Student: What is the target, and where does the antibody sit on it?

Tutor: It is an arsenate reductase (glutaredoxin) from Bacteroidota. The site covers a helical stretch and nearby loops, rich in charged side chains. Structures and outcomes here are computed, so every effect on binding is a prediction.

Student: The target sequence is MTTIYHNPRCGKSREGLAIMEQSGQEFQIIKYLDTPLSKEDIQKLLKKLQYKPIELIRQKETIWKEHFKGKELSDEQIIEAMVQYPKLIERPIVVVGNKAVVGRPPEKIKDLL

The starting Fv is VH: EVQLQQSGPELVKPGASVKMSCKASGYAVTYSFMHWVKQKPGQGLEWIGYISFYDGSAKYNEKFKGKATLTSDKSSSTAYMELSSLTSEDSAVYYCARDPHFDYWGQGTLVTVSA VL: DIVMTQSPATLSVTPGDRVSLSCRASQSIGDELHWYRQKSHESPRLLIKYGSESVSGIPSRFSGSGSGSDFTLSINSVEPEDVGVYYCQNGYIESLTFGSGTKLEIK

Predicted complex (target, then binder):
């Protein structure tokens, strides 16, 4: 199922959504700040992205700087940070089948469609 | 090609209301927002607010609450703005612009409020 | 409310000059900063999106830099058609605001 993980307050996330609409494909929208992602959900996303957990973290966020920056964190601890603080998750994320991209820049989304 | 076509100029009396339109073409509007911007003669740009084509919700700059009313019609891909209780301070060009980074603007609707 | 401060208010230049226009946000806005040029009697036109990203159809002499609260628009060789008013915009949807503009003139 083609899916966009969307934050409506983010301009690049809204641009990604526009690209999805323009494609004419059916897709679902997950507002991940409203519908919590589980540890398992994040692990699946990371696998499809081929990312290490730290690569999905918005490291300039105040939450990251105040609670996590400078610590020796395992991959599991970084994933738990994203479970606890969904704002840390980089966006938008688009999943098509077994592949995913982070739409930054949003034009990368076209590579999956 | 993306186009935002706005309704024509309006000459109106103080105390009246005016409703203008912005018709989008060349893209699907289902999940999009349309923004509105005011520019008084010789002055800068002021953001008024946006309207969602998806659910009809609007967000306003606090300065324009009670002055502007934003609506949309998804089936015609048209956004509307109504300005109420017009005064000379409302004389301006009003633009619509496409969310999120205003890559397309309408041509503007000139509103002149004159006794 | 986020205030967008642009400087200088007016910039008079000779064709071929390299110029920089400053935009400062009163709070960090991340990369939600866009630049527009408005020529006389025209709608504004997007020049640079998200602080530094290029826009299709815009000459390569325009570039953007900066992030957070301090942003710069650069024109590496001003041409006569670049006359107009340049606006920066905080594009953050909850508090969208424009700067006051920088007028670019040819001497």
């Amino acid at each position: 199922m083609t899916t966009i993980y969307h934050n409506p307050r983010c301009g690049k996330s809204r641009e990604g959504l526009a690209i999805m609409e323009q494609s004419g494909q059916e897709f679902q929208i997950i507002k991940y700040l409203d519908t919590p992602l589980s540890k398992e959900d994040i692990q699946k996303l990371l696998k499809k992205l081929q990312y290490k957990p730290i690569e999905l973290i918005r490291q300039k966020e105040t939450i990251w700087k105040e609670h996590f920056k400078g610590k020796e964190l395992s991959d599991e601890q970084i994933i738990e940070a994203m479970v606890q603080y969904p704002k840390l998750i980089e966006r938008p994320i688009v999943v098509v089948g077994n592949k995913a991209v982070v739409g930054r820049p949003p034009e990368k989304i076209k590579d999956l469609l | 090609e993306v186009q935002l076509q706005q309704s024509g100029p309006e000459l109106v009396k103080p105390g009246a209301s005016v409703k203008m339109s912005c018709k989008a073409s060349g893209y699907a509007v289902t999940y999009s927002f349309m923004h509105w911007v005011k520019q008084k003669p010789g002055q800068g740009l002021e953001w008024i607010g946006y309207i969602s084509f998806y659910d009809g919700s609007a967000k306003y700059n606090e300065k324009f609450k009670g002055k502007a009313t934003l609506t949309s019609d998804k089936s015609s891909s048209t956004a509307y703005m109504e300005l109420s209780s017009l005064t000379s301070e409302d004389s301006a060009v009003y633009y619509c612009a496409r969310d999120p980074h205003f890559d397309y603007w309408g041509q503007g609707t000139l509103v002149t409020v004159s006794a | 409310d986020i205030v967008m401060t642009q400087s200088p208010a007016t910039l008079s230049v000779t064709p071929g000059d390299r110029v920089s226009l400053s935009c400062r946000a009163s709070q960090s806005i991340g990369d939600e900063l866009h630049w527009y040029r408005q020529k006389s009697h025209e709608s504004p036109r997007l020049l640079i999106k998200y602080g530094s990203e290029s826009v299709s159809g815009i000459p390569s002499r325009f570039s953007g830099s900066g992030s957070g609260s301090d942003f710069t628009l650069s024109i590496n060789s001003v041409e006569p058609e670049d006359v107009g008013v340049y606006y920066c915009q905080n594009g953050y949807i909850e508090s969208l605001t424009f700067g006051s503009g920088t007028k670019l003139e040819i001497k």

How do I read the positions?

Tutor: Numbering is sequential along each chain. H: marks the heavy chain, L: the light chain, and target residues have no prefix.

Student: What happens with L:Y92L and L:I93P in CDR-L3?

Tutor: The variant ranks lower than the start. Position L:92 only grazes Arg9 either way. L:Ile93 rests against Arg9 and Arg14, while proline keeps only Arg9. That loss may matter, though the substitutions aren't separated.

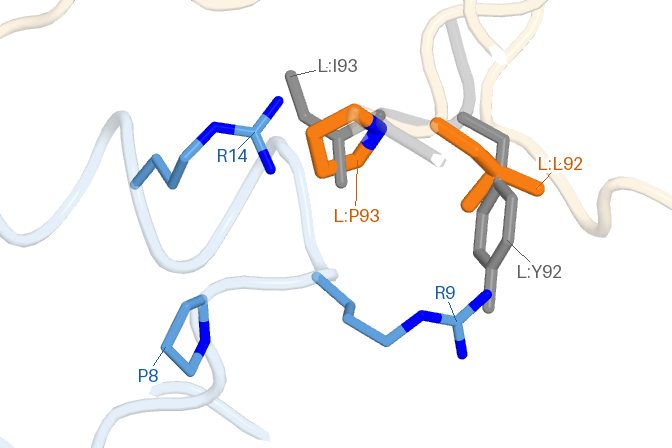
L:I93P and L:Y92L near Pro8, Arg9 and Arg14, with old side chains gray, new ones orange and target residues blue. Dashes in these pictures mark polar contacts in a single prediction; only those that persist from model to model count as bonds in the text.

Student: And H:A28P with L:E32V?

Tutor: It underperforms badly in silico, with no reliable pose, so its contacts are unknown. Originally, H:Ala28 in CDR-H1 touches Glu21, and L:Glu32 in CDR-L1 hydrogen-bonds to the Gly11 backbone. Valine's side chain cannot make that bond, and proline may strain its loop.

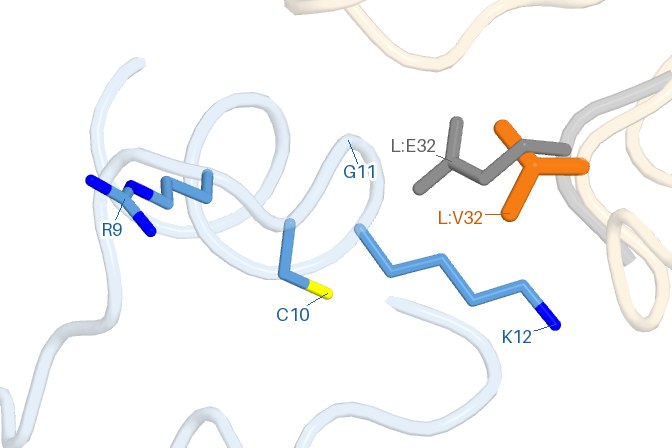
L:E32V overlaid on the earlier pose, near Arg9, Cys10, Gly11 and Lys12.

Student: What about H:Y27L and H:P100N?

Tutor: This pair ranks far lower and can't be placed confidently. H:Tyr27 only brushes Gln22, but H:Pro100 in CDR-H3 nestles against Gly11, Arg14 and Glu15. A flexible, polar asparagine may replace that compact ring poorly.

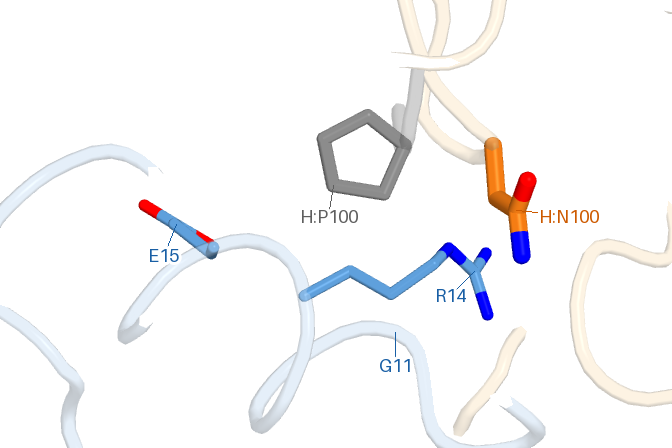
H:P100N overlaid on the earlier pose, near Gly11, Arg14 and Glu15.

Student: How do L:D31A and L:G91K fare?

Tutor: They underperform heavily in silico, leaving the pose uncertain. Alanine cannot keep L:Asp31's salt bridges to Lys12 and Arg104. L:Gly91 lies just within reach of Arg14, so lysine there could add crowding and repulsion.

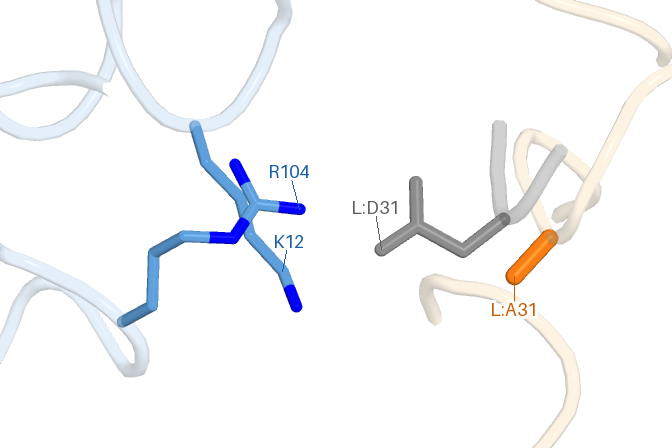
L:D31A overlaid on the earlier pose, near Lys12 and Arg104.

Student: And H:Y31F with H:D99T?

Tutor: The variant ranks much lower, without a dependable pose. H:Tyr31 lies against Leu17, Glu21 and Ile29 and makes a backbone hydrogen bond with Glu21, all of which phenylalanine could plausibly keep. Threonine cannot keep H:Asp99's salt bridge to Arg14, making it the likelier, though unproven, cause.

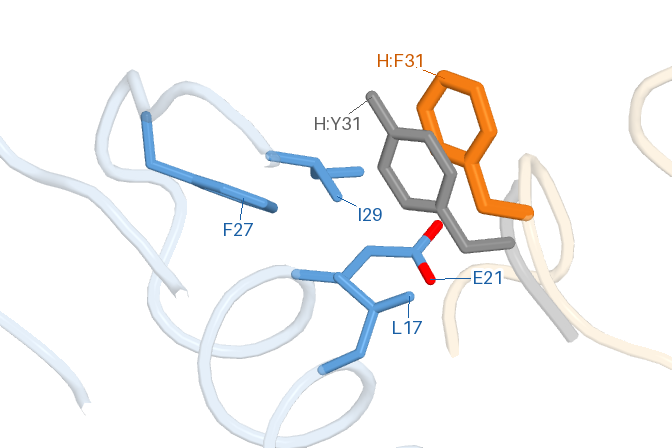
H:Y31F overlaid on the earlier pose, near Leu17, Glu21, Phe27 and Ile29.

Student: What do H:P100D and L:E32I do?

Tutor: Together they rank far lower, and no trustworthy pose emerges. Aspartate would put negative charge where the proline meets Glu15, and isoleucine cannot reproduce L:Glu32's bond to Gly11. Either could be responsible.

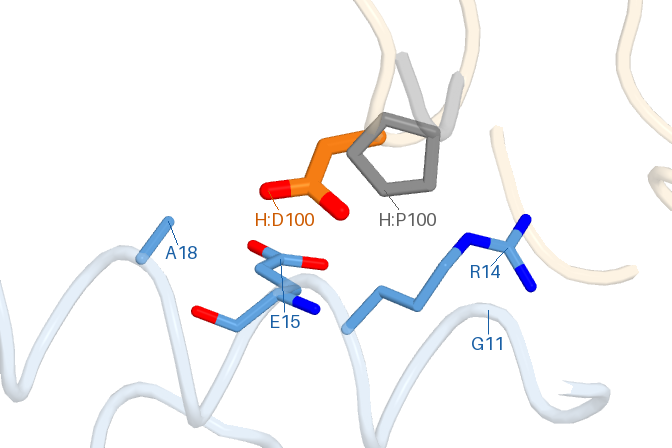
H:P100D overlaid on the earlier pose, near Gly11, Arg14, Glu15 and Ala18.

Student: And H:T30Y with H:P100Y?

Tutor: That variant underperforms sharply in silico, with its placement unresolved. H:Thr30 hydrogen-bonds to Glu21 through both backbone and side chain. Tyrosine may be too bulky for that geometry, or for the proline's space.

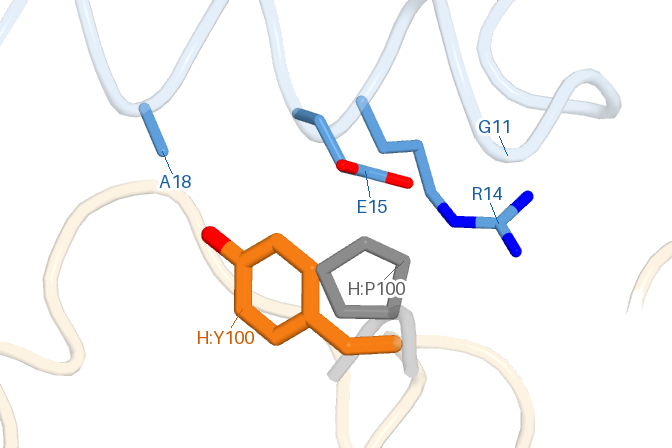
H:P100Y near Gly11, Arg14, Glu15 and Ala18.

Student: What does L:G30E do?

Tutor: It outperforms the start in silico and becomes the current lead. The CDR-L1 glycine has no consistent contact, whereas glutamate forms salt bridges with Arg58 and Arg91. These apparently outweigh the like charge of nearby Glu61.

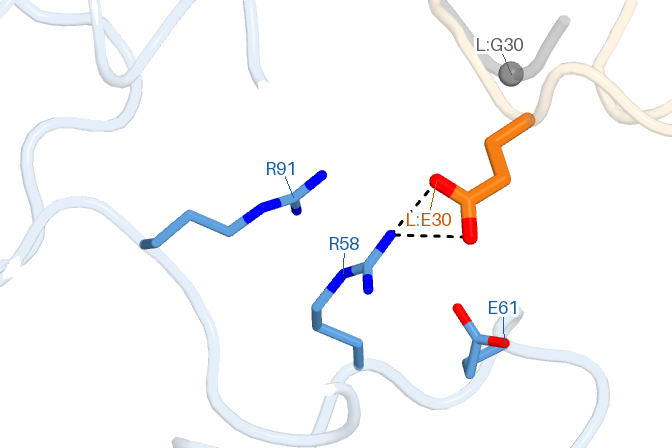
L:G30E near Arg58, Glu61 and Arg91.

Student: With that carried forward, what about L:Y50Q and L:Y92F?

Tutor: They rank far below the current lead. L:Tyr50 in CDR-L2 covers Gly11 and Lys12 and hydrogen-bonds to the Lys12 backbone; glutamine keeps only the packing with Lys12. H:Pro100 trades Gly11 for Arg14, and L:Glu53 approaches the like-charged Glu15. Position L:92 still just skims Arg9, so I suspect the missing ring at L:50.

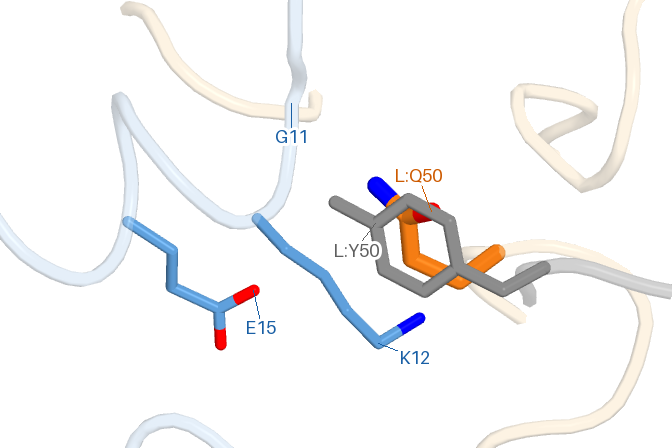
L:Y50Q near Gly11, Lys12 and Glu15.

Student: And L:E32F with L:E94Q?

Tutor: The pair underperforms severely in silico, with no convincing pose. Phenylalanine cannot supply L:Glu32's bond to Gly11, and glutamine removes a negative charge beside Arg9. Both losses could contribute.

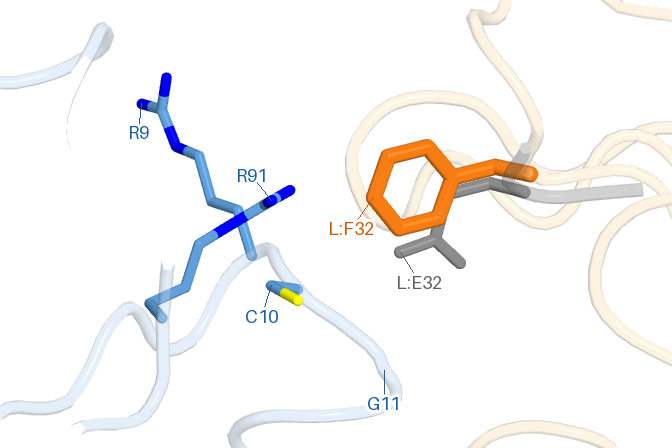
L:E32F overlaid on the earlier pose, near Arg9, Cys10, Gly11 and Arg91.

Student: What about L:I93V alone?

Tutor: It ranks lower. Isoleucine presses against Arg14, while valine, one carbon smaller, only grazes Arg9 and Arg14. Reach seems to matter, which also fits proline's loss of Arg14.

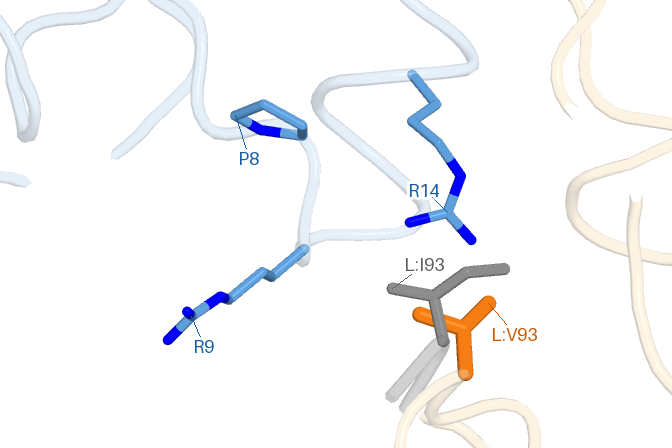
L:I93V near Pro8, Arg9 and Arg14.

Student: How about H:V29N and H:F33L in CDR-H1?

Tutor: This variant ranks higher and is now the current lead. Valine hardly meets Glu21, whereas H:Asn29 makes a backbone hydrogen bond with it. H:Ala28 also gains packing and a backbone bond with Gln22. Meanwhile, leucine loosens the contact H:Phe33 has with Arg14, and L:Glu94 eases off Arg9. The loop may sit better overall, but neither substitution can take sole credit.

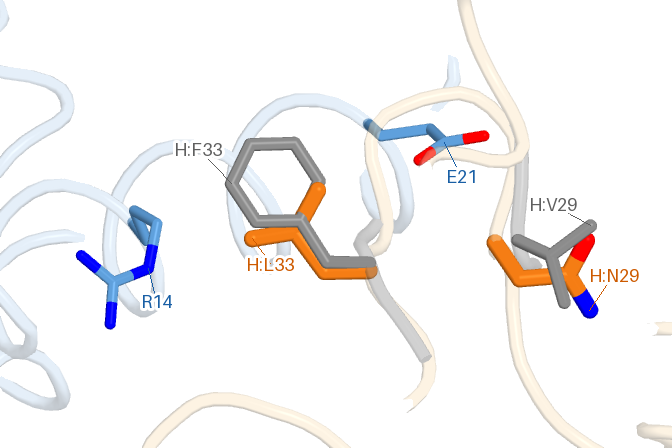
H:V29N and H:F33L near Arg14 and Glu21.

Student: And H:Y54K with L:I93V?

Tutor: It ranks far lower. Lysine in CDR-H2 forms a salt bridge with Glu21, where tyrosine has no lasting contact. Despite some gains elsewhere, H:Asn29 loses its Glu21 bond, H:Ala28 loses its packing with Glu21 and Gln22, and valine again weakens the Arg14 contact. Lysine may compete with CDR-H1 for Glu21, though valine already costs something alone.

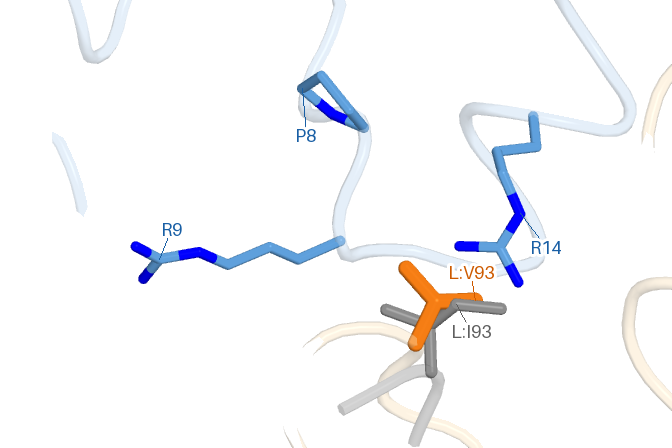
L:I93V near Pro8, Arg9 and Arg14.

Student: What comes of L:E94D and L:L96S?

Tutor: The variant ranks about level, so neither is kept. Aspartate turns a marginal contact with Arg9 into a salt bridge, and L:Glu30 regains its bridge to Arg91. Neither residue at L:96 steadily engages the target. The contacts don't explain the tie.

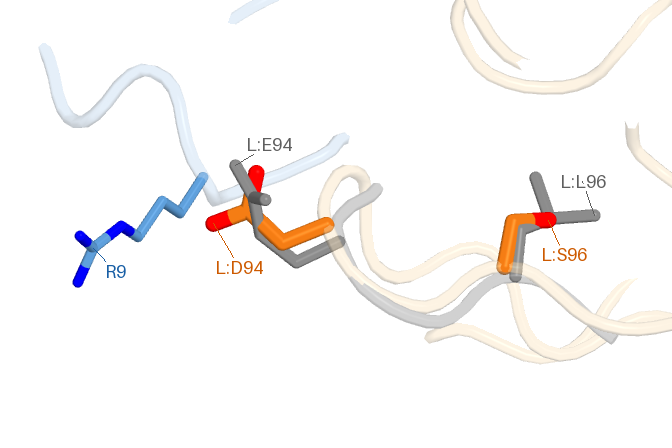
L:E94D and L:L96S, with Arg9.

Student: And L:Y50W with L:E94D?

Tutor: This combination outperforms the current lead in silico and replaces it. Tryptophan still covers Gly11 and Lys12, exchanging tyrosine's bonds to their backbone for a hydrogen bond to Glu15. L:Asp94 bridges to Arg9, although L:Glu53 nears the like-charged Glu107. The previous tie suggests the larger ring helps, but L:L96S could have masked a benefit from aspartate.

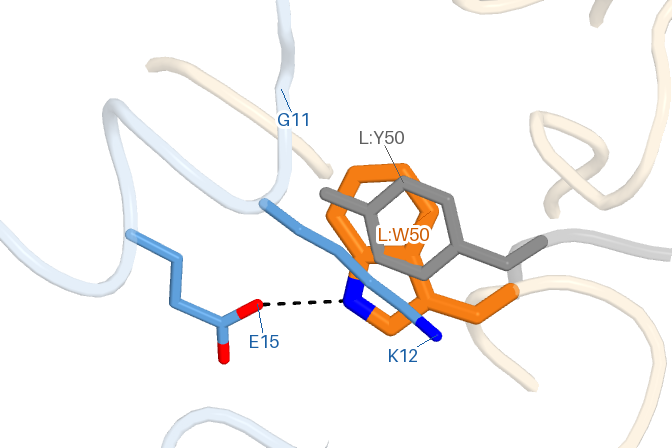
L:Y50W near Gly11, Lys12 and Glu15.

Student: What does H:Y27K do?

Tutor: It ranks far lower. Lysine meets Gln22 more closely than tyrosine does, and L:Ile93 gains contact with Arg9, but H:Asn29 loses its bond with Glu21. Tyrosine may support the shape of CDR-H1, which would also fit the result of the variant containing H:Y27L.

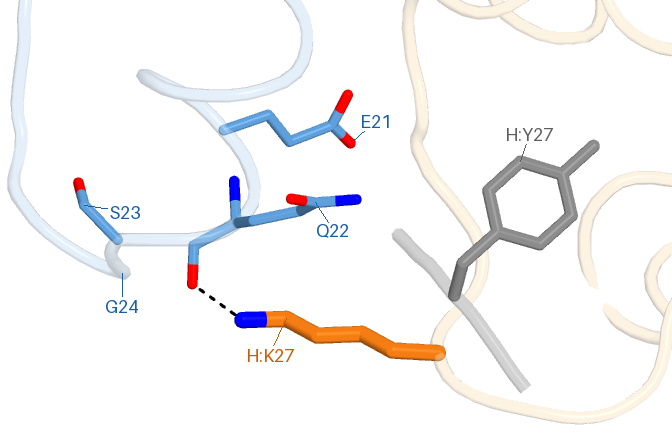
H:Y27K near Glu21, Gln22, Ser23 and Gly24.

Student: Which design is best overall?

Tutor: The one carrying H:V29N, H:F33L, L:G30E, L:Y50W and L:E94D. It ranks far higher than the start, with a confidently predicted interface.

Its sequence is VH: EVQLQQSGPELVKPGASVKMSCKASGYANTYSLMHWVKQKPGQGLEWIGYISFYDGSAKYNEKFKGKATLTSDKSSSTAYMELSSLTSEDSAVYYCARDPHFDYWGQGTLVTVSA VL: DIVMTQSPATLSVTPGDRVSLSCRASQSIEDELHWYRQKSHESPRLLIKWGSESVSGIPSRFSGSGSGSDFTLSINSVEPEDVGVYYCQNGYIDSLTFGSGTKLEIK

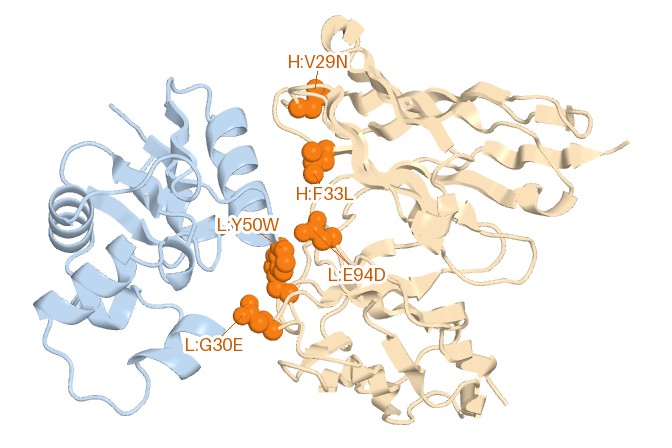
The final complex, with the target pale blue, the binder pale orange and side chains that differ from the start as orange spheres.

Student: So what does this target want from a binder?

Tutor: The predictions favor acidic side chains facing its positive charges: L:Glu30 at Arg58, L:Asp31 at Lys12, L:Asp94 at Arg9 and H:Asp99 at Arg14. L:Lys49 complements Glu15 and Glu107. Around Gly11, they favor a hydrogen-bonding L:Glu32, a compact H:Pro100 and an aromatic ring at L:50, with L:Ile93 reaching Arg14. CDR-H1 should keep its hydrogen bonds to Glu21 and Gln22, with H:Tyr31 covering Leu17, Phe27 and Ile29.

They argue against shortening L:Ile93 or putting lysine at H:27. On the less certain evidence of paired substitutions, they also discourage replacing H:Pro100, making L:32 hydrophobic, neutralizing the acidic anchors, or adding a salt bridge at the expense of CDR-H1's hold on Glu21.